# Substitutions in an antibody Fv against ribosomal protein bS20

The target was small ribosomal subunit protein bS20 from unclassified Candidatus Stahlbacteria.

Target sequence: MAHSHSVKKRIRQDRVKKIRNRRYKRHIKKEISTALSAAPDEKVTASSKAYSIIDRAAKRGVIHKNTAARKKSRLAKKTAV

Starting Fv, numbered sequentially along each chain: VH: QVQLQQSGAELVKPGASVKLSCKASGYTFTNSLMYWVKQRPGQGLEWIGEIFPDIGQTNFNEKFKSKATLTVDKSSSTAYMQLSSLTSEDSAVYYCTRIGLHTYWGQGTLVTVSA VL: DIQMTQSPASLSVSVGETVTITCRASENIYKQLAWYQQKQGKSPQLLVYAASNLADGVPSRFSGSGSGTQYSLKINSLQSEDFGSYYCQHIFSSTSTFGGGTKLEIK

Modelled complex:
């Protein structure tokens, strides 16, 4: 009884985490794409949105901090003048 | 021309709250990131936090996370910062600044917390 | 958070001298750095964006440089109107920080 309930709870929590992680990763891709295509006056704001979601994803454990640093650095290089 | 017009000076008592305003003109308000910055007399600049006006999302310096609340009113192109549980440490000039290719600053709002 | 270490904290110089102010970031910020000038009693004003680009109306005696973790603002042939405080700021992450500032005083 108790073991079966604990196992079901863990499986449900794992599924919720997978859905959350997929949503974060899609959001990261969207914001990076938006920043790359933004007009010059809007690039700083769009890049900042991308940095925000990338850092939040790293804080939440969705991506490793090294992956977050790499994603931000690649974006910064592609949007630099 | 871009302008950020901030609300007037505030004299408030400890423990009170204050809500500062920053009215934007000369650019599309929802397209640009806005920062709020604190400067105590004779001190440097401290970043309080930011707001994305189109979606209302905020990020904060951890020091200010329980102190400041950032909001916008898109229809009036106005950003707001509420400071709560005021102490003498909150006595400062507060700036709003629009971040973009060209960054513009408001004139600042002096907040004085006095018993 | 990315820490910005700005030096010197203050500097006393004569008109006509060349001044260099530095900022070190605790990690690579990929030139996502701005410099501001603040005259006493006034709001800060943008001097340099993206590490090396002069903002509109800024005299050519100002220049920014740097990459990685090390950035500099240089003022050639200092003028009397250049005294005041200078700040660097990064905009590379979900948070931002300013350097501690440099007070530039005319000797």
């Amino acid at each position: 009884m108790a073991h079966s309930h604990s196992v079901k709870k863990r499986i449900r929590q794992d599924r919720v985490k997978k859905i959350r992680n997929r949503r974060y990763k899609r959001h990261i891709k969207k914001e990076i794409s938006t920043a790359l295509s933004a007009a010059p006056d809007e690039k700083v704001t769009a890049s900042s949105k991308a940095y925000s979601i990338i850092d939040r994803a790293a804080k939440r454990g969705v991506i490793h901090k090294n992956t977050a640093a790499r994603k931000k650095s690649r974006l910064a290089k592609k949007t630099a003048v | 021309q871009v302008q950020l017009q901030q609300s007037g000076a505030e004299l408030v008592k400890p423990g009170a709250s204050v809500k500062l305003s920053c009215k934007a003109s000369g650019y599309t308000f929802t397209n640009s990131l806005m920062y709020w910055v604190k400067q105590r007399p004779g001190q440097g600049l401290e970043w309080i936090g930011e707001i994305f006006p189109d979606i209302g999302q905020t990020n904060f310096n951890e020091k200010f996370k329980s102190k400041a609340t950032l909001t916008v009113d898109k229809s009036s192109s106005t950003a707001y910062m509420q400071l709560s549980s005021l102490t003498s440490e909150d006595s400062a000039v507060y700036y709003c600044t629009r971040i973009g290719l060209h960054t513009y600053w408001g004139q600042g709002t002096l907040v004085t917390v006095s018993a | 958070d990315i820490q910005m270490t700005q030096s010197p904290a203050s500097l006393s110089v004569s008109v006509g001298e060349t001044v260099t102010i530095t900022c070190r970031a605790s990690e690579n910020i990929y030139k996502q750095l701005a410099w501001y000038q603040q005259k006493q009693g006034k709001s800060p004003q943008l001097l340099v964006y993206a590490a090396s680009n002069l903002a509109d109306g800024v005299p050519s005696r100002f220049s920014g440089s740097g990459s990685g973790t090390q950035y500099s603002l240089k003022i050639n042939s200092l003028q009397s109107e250049d005294f005041g405080s200078y700040y660097c700021q990064h905009i590379f992450s979900s948070t931002s920080t300013f350097g501690g500032g440099t007070k530039l005083e005319i000797k």

All structures and binding effects described here were predicted, and none was measured.

## VH D54I

Compared with the starting Fv, the initial working design, VH D54I was a predicted loss. The CDR-H2 aspartate had formed a salt bridge with target K49, whereas isoleucine found no stable partner. VL gained some contacts elsewhere, but the lysine apparently needed its countercharge.

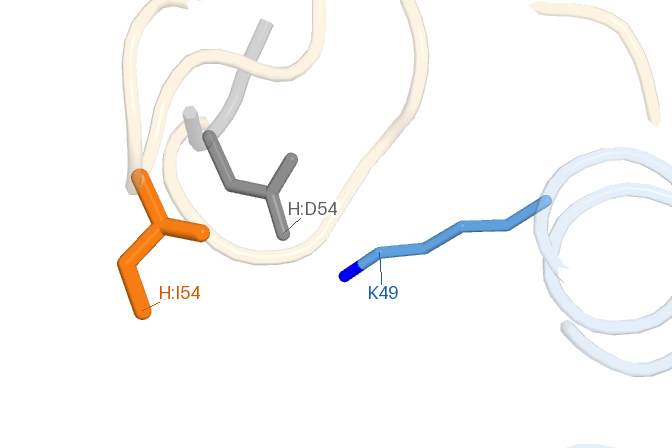
VH D54I beside target K49, with the old side chain gray, the new one orange and target residues blue. In every panel, a dashed line is a polar contact in that particular model; the text goes by what most predictions agree on, which may be fewer bonds.

## VH G100L and VL F92M

I read VH G100L with VL F92M as a large loss in predicted binding. In CDR-H3, G100 had grazed target D41 and V44, while F92 in CDR-L3 had lain against target Y51, K72, S73 and A76. The mutant could not be placed reliably, so crowding at the glycine and removal of the ring both remained possible causes.

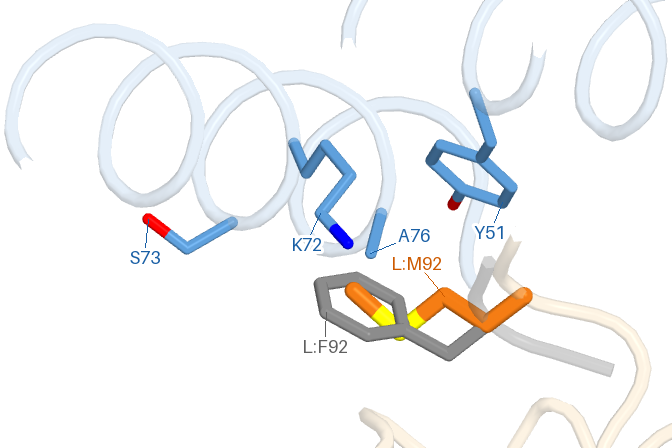
VL F92M with target Y51, K72, S73 and A76.

## VL Q32F

Taken on its own, VL Q32F appeared to disfavor binding in the model. This CDR-L1 position rested against target A76 as either glutamine or phenylalanine, and the VH T58 backbone gained a hydrogen bond to target R56. The contacts did not explain the decline.

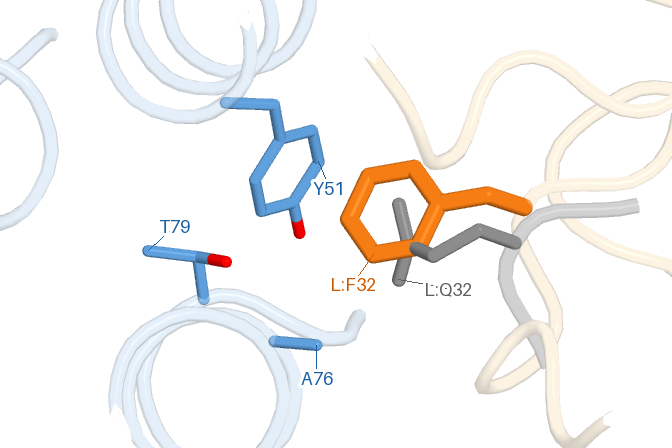
VL Q32F with target Y51, A76 and T79.

## VH F52Y and VL F92L

With VH F52Y and VL F92L, predicted binding deteriorated. The CDR-H2 tyrosine hydrogen-bonded to target S48 and still packed against S48 and K49, but lost the phenylalanine's contact with T45. VL L92 reached only target S48, abandoning the patch around Y51 and K72. That lost coverage may have outweighed the new hydrogen bonding, although neither substitution was tested alone.

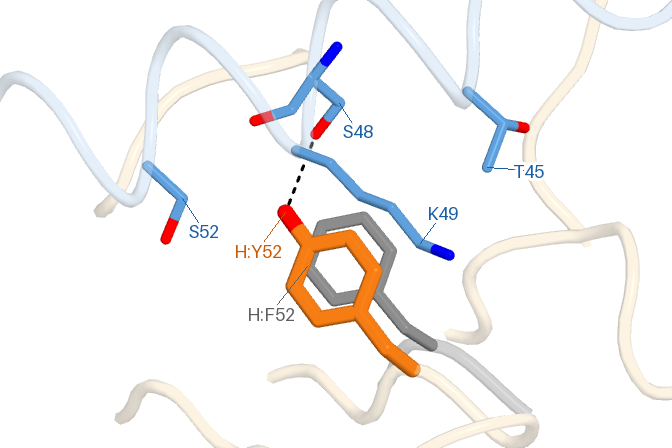
VH F52Y with target T45, S48, K49 and S52.

## VH G56N and VH Q57L

The mutant carrying VH G56N and Q57L was predicted to perform on par with the working design and was not kept. In CDR-H2, position 56 made no lasting contact before or after. Position 57 traded a hydrogen bond to target S52 for packing against target I53 and R56, suggesting that a nonpolar side chain was tolerated there.

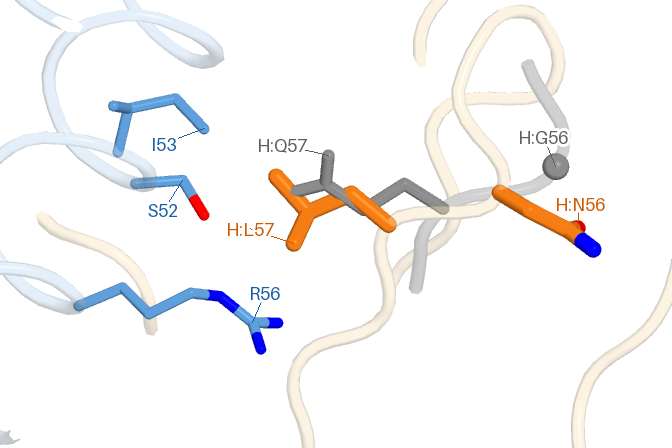
VH Q57L and G56N with target S52, I53 and R56.

## VH S32N and VH N59L

Relative to the working design, the computed outcome for VH S32N with N59L was a loss. Position 32 in CDR-H1 stayed at the fringe, near target T45. In CDR-H2, N59 had hydrogen-bonded to target S52 and R56, which leucine could only lean against, and VH Q57 also lost its bond to S52. Leaving these polar groups unpartnered was a plausible cost.

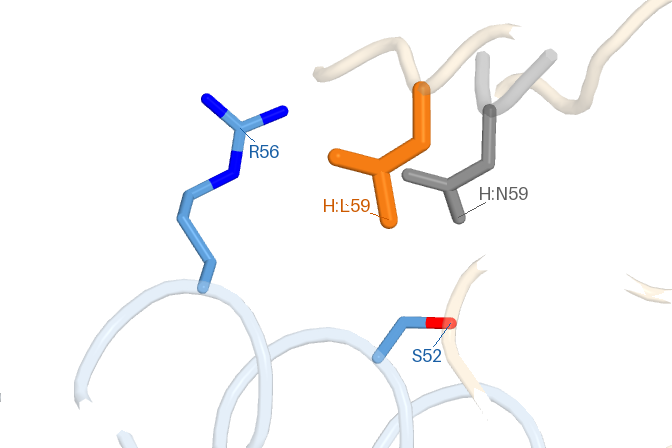
VH N59L with target S52 and R56.

## VL Y30N and VL Q32E

To my eye, VL Y30N with Q32E was a setback for predicted binding. The CDR-L1 tyrosine had covered target S73, A76 and K77, whereas asparagine held nothing steadily. E32 left target A76 and formed salt bridges with R22 and R26, but the Fv had adopted a different pose, so these did not simply add to the old interface.

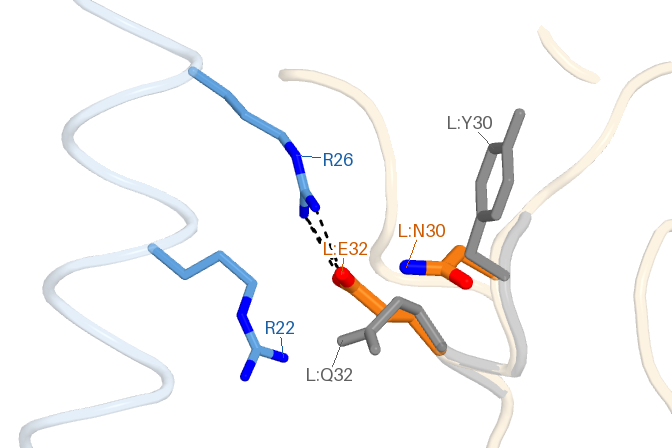
VL Q32E and Y30N with target R22 and R26, the old binder superimposed on the new pose.

## VL N53Q

By itself, VL N53Q appeared neutral for modelled binding. The longer CDR-L2 side chain turned a glancing contact with target V81 into proper packing. V81 is the last residue of the chain and lay in a loop, so it may have offered little firm surface.

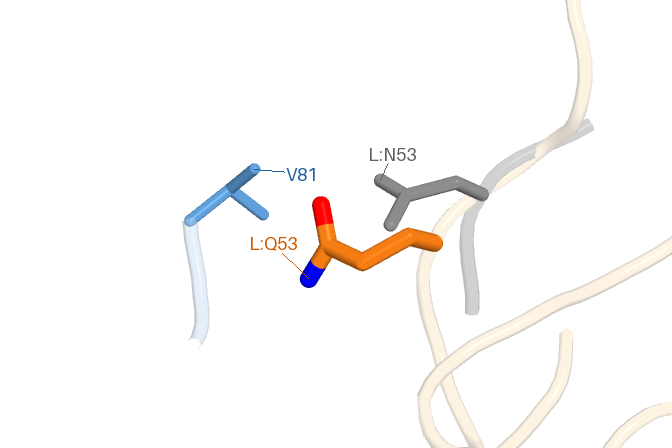
VL N53Q beside target V81.

## VL N53Y

For VL N53Y, predicted binding held steady. Tyrosine also settled against target V81, which asparagine had only brushed. With neither a longer amide nor a ring making a difference, the position seemed permissive, and the working design kept N53.

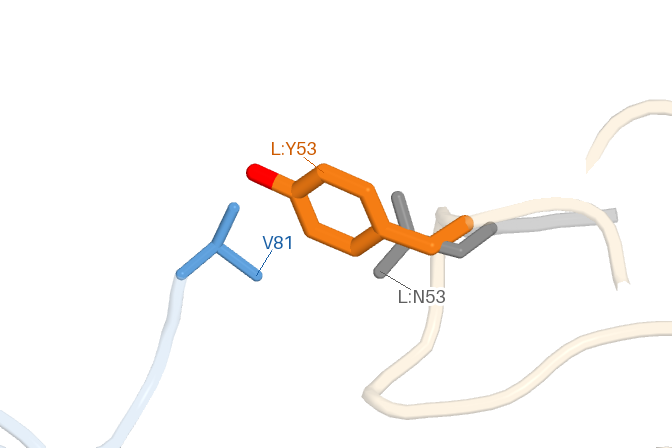
VL N53Y beside target V81.

## VH L33W and VL S94L

The VH L33W and VL S94L mutant was predicted to perform far worse than the working design. L33 in CDR-H1 had packed against target T45 and bonded to it through the backbone. S94 in CDR-L3 had touched target S52 and hydrogen-bonded to D55 through both backbone and side chain. No trustworthy pose emerged. Both replacements added bulk at close contacts, and either could have been responsible.

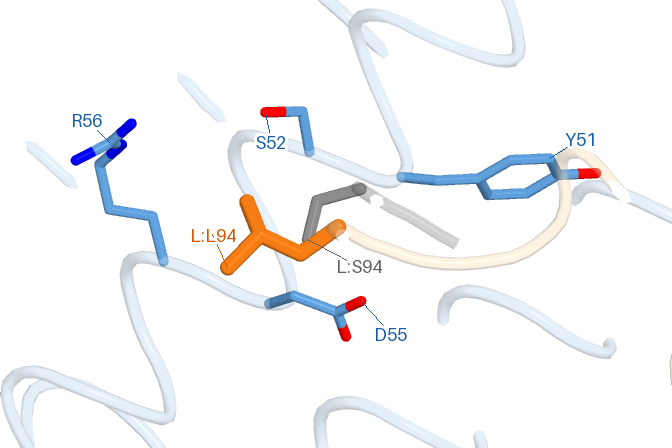
VL S94L with target Y51, S52, D55 and R56.

## VL Y30G and VL F92L

Set against the working design, VL Y30G with F92L came out as a predicted loss. Glycine retained only a faint contact with target A76, giving up S73 and K77. Leucine kept target Y51 and reached V44 but released K72, S73 and A76. Together the substitutions stripped the aromatic cover from this helix face, and new hydrogen bonds elsewhere apparently did not compensate.

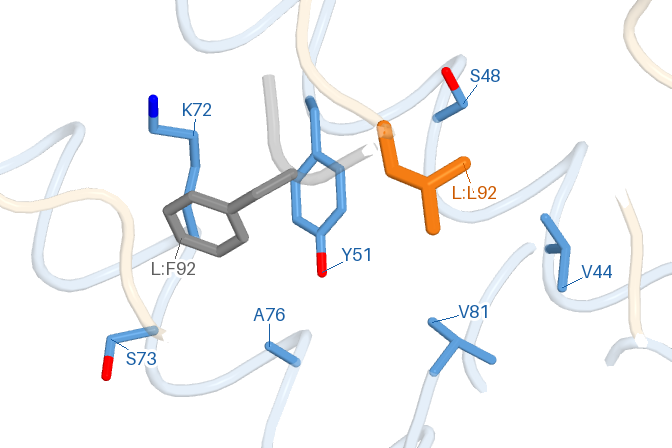
VL F92L with target V44, S48, Y51, K72, S73, A76 and V81.

## VH F52L and VH Q57I

I saw VH F52L with Q57I as a gain in predicted binding, and the mutant became the working design. L52 only skimmed target K49, S52 and I53, where phenylalanine had packed against T45, S48 and K49. I57 exchanged the hydrogen bond to target S52 for packing against Y24 and R56.

Nearby, VH L33 moved from target T45 onto S48 and K49, and VH E50 replaced VH N59 as a hydrogen-bond partner of target S52. Removing the ring may have let the loops reseat, but neither substitution could be credited alone.

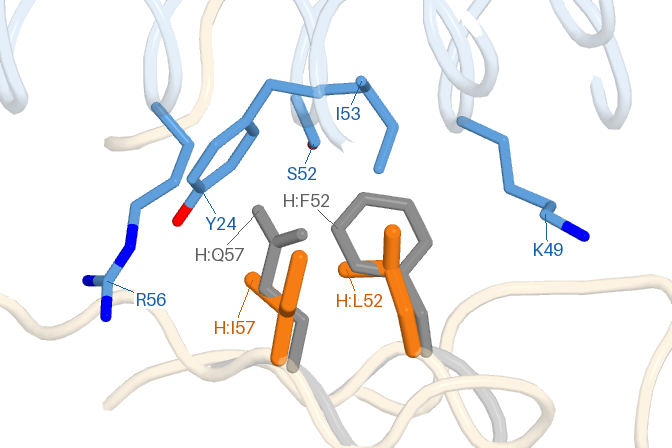
VH F52L and Q57I with target Y24, K49, S52, I53 and R56, the old binder superimposed on the new pose.

## VH N59E and VH G100Y

Taken as a pair, VH N59E and G100Y appeared to disfavor binding strongly in the model. N59 had by then been only loosely in touch with target S52 and R56, and glutamate formed salt bridges with target R56 and K59. Y100 packed against target T45, which glycine had merely grazed. These favorable-looking contacts did not explain the result. Both mutants that enlarged VH G100 fared very poorly, hinting at limited room, though each carried another substitution.

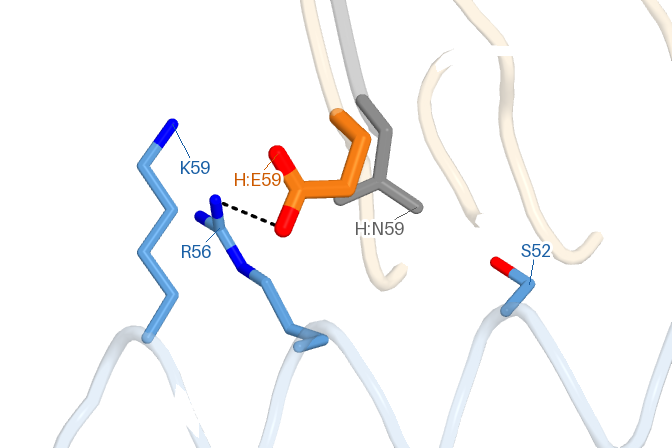
VH N59E with target S52, R56 and K59.

## VH L101D and VL T95P

With VH L101D and VL T95P, predicted binding improved, and both were carried forward. The CDR-H3 leucine had packed only against target D41. Aspartate nestled against D41, E42 and V44 and hydrogen-bonded to the backbone of K43, V44 and T45, as well as to the T45 side chain.

These target residues lay where a loop entered a helix. A helix's first turn exposes backbone NH groups that suit a carboxylate, so I inferred a capping interaction. VL position 95 made no stable contact as either residue, but proline may have contributed by stiffening CDR-L3.

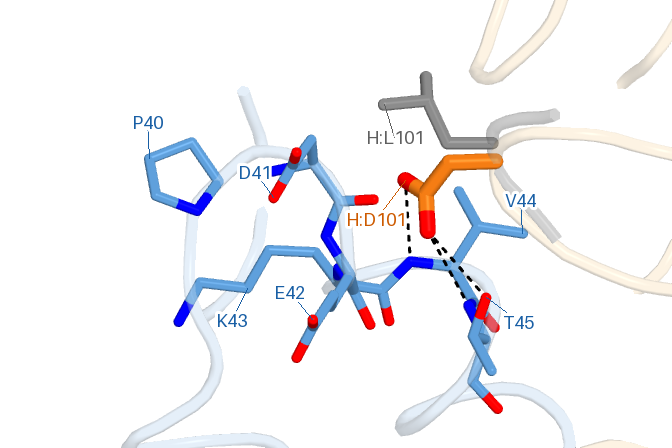
VH L101D with target P40, D41, E42, K43, V44 and T45.

## VH L52V

The VH L52V mutant was predicted to perform better than the working design and replaced it. Valine packed against target K49 and I53, just as leucine had come to do. Meanwhile VH E50 gained packing against target S52, and VH I57 against I53. The shorter side chain probably let its neighbors approach the helix more closely.

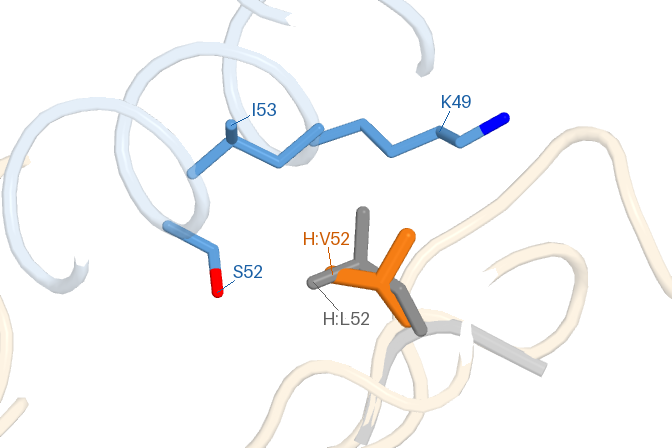
VH L52V with target K49, S52 and I53.

## The final design

The best design carried VH F52V, Q57I and L101D with VL T95P. It was predicted to bind far better than the starting Fv, with a confidently modelled interface.

Final sequences: VH: QVQLQQSGAELVKPGASVKLSCKASGYTFTNSLMYWVKQRPGQGLEWIGEIVPDIGITNFNEKFKSKATLTVDKSSSTAYMQLSSLTSEDSAVYYCTRIGDHTYWGQGTLVTVSA VL: DIQMTQSPASLSVSVGETVTITCRASENIYKQLAWYQQKQGKSPQLLVYAASNLADGVPSRFSGSGSGTQYSLKINSLQSEDFGSYYCQHIFSSPSTFGGGTKLEIK

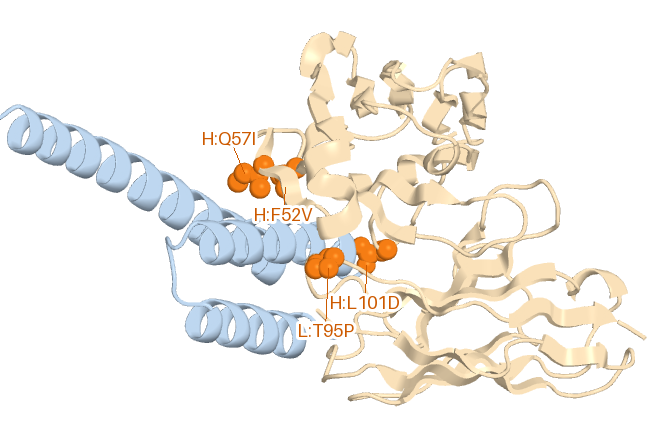
The final complex, with the target pale blue, the binder pale orange and side chains that differ from the start as orange spheres.

## What the target wanted

Along the target helix bearing K49 and I53, the predictions favored compact aliphatic side chains: VH V52 and I57, alongside the original L33 and I55. Polar partners complemented them, with VH D54 pairing with target K49 and VH E50 and N59 bonding to target S52. At the start of that helix, they favored the design with aspartate at VH 101, placed to accept backbone hydrogen bonds.

On the VL side, they favored keeping aromatic Y30 and F92 over the target surface formed by Y51, K72, S73, A76 and K77. They also supported polar Q32 near target Y51 and small S94 beside target D55, while VL 53 made little difference.

The predictions argued against removing the VH D54 charge or placing phenylalanine at VL 32. More tentatively, since the evidence came from paired substitutions, they discouraged losing the VL rings, replacing VH N59, or adding bulk at VH 33, VH 100 or VL 94. New salt bridges to this basic target were no guarantee of better predicted binding.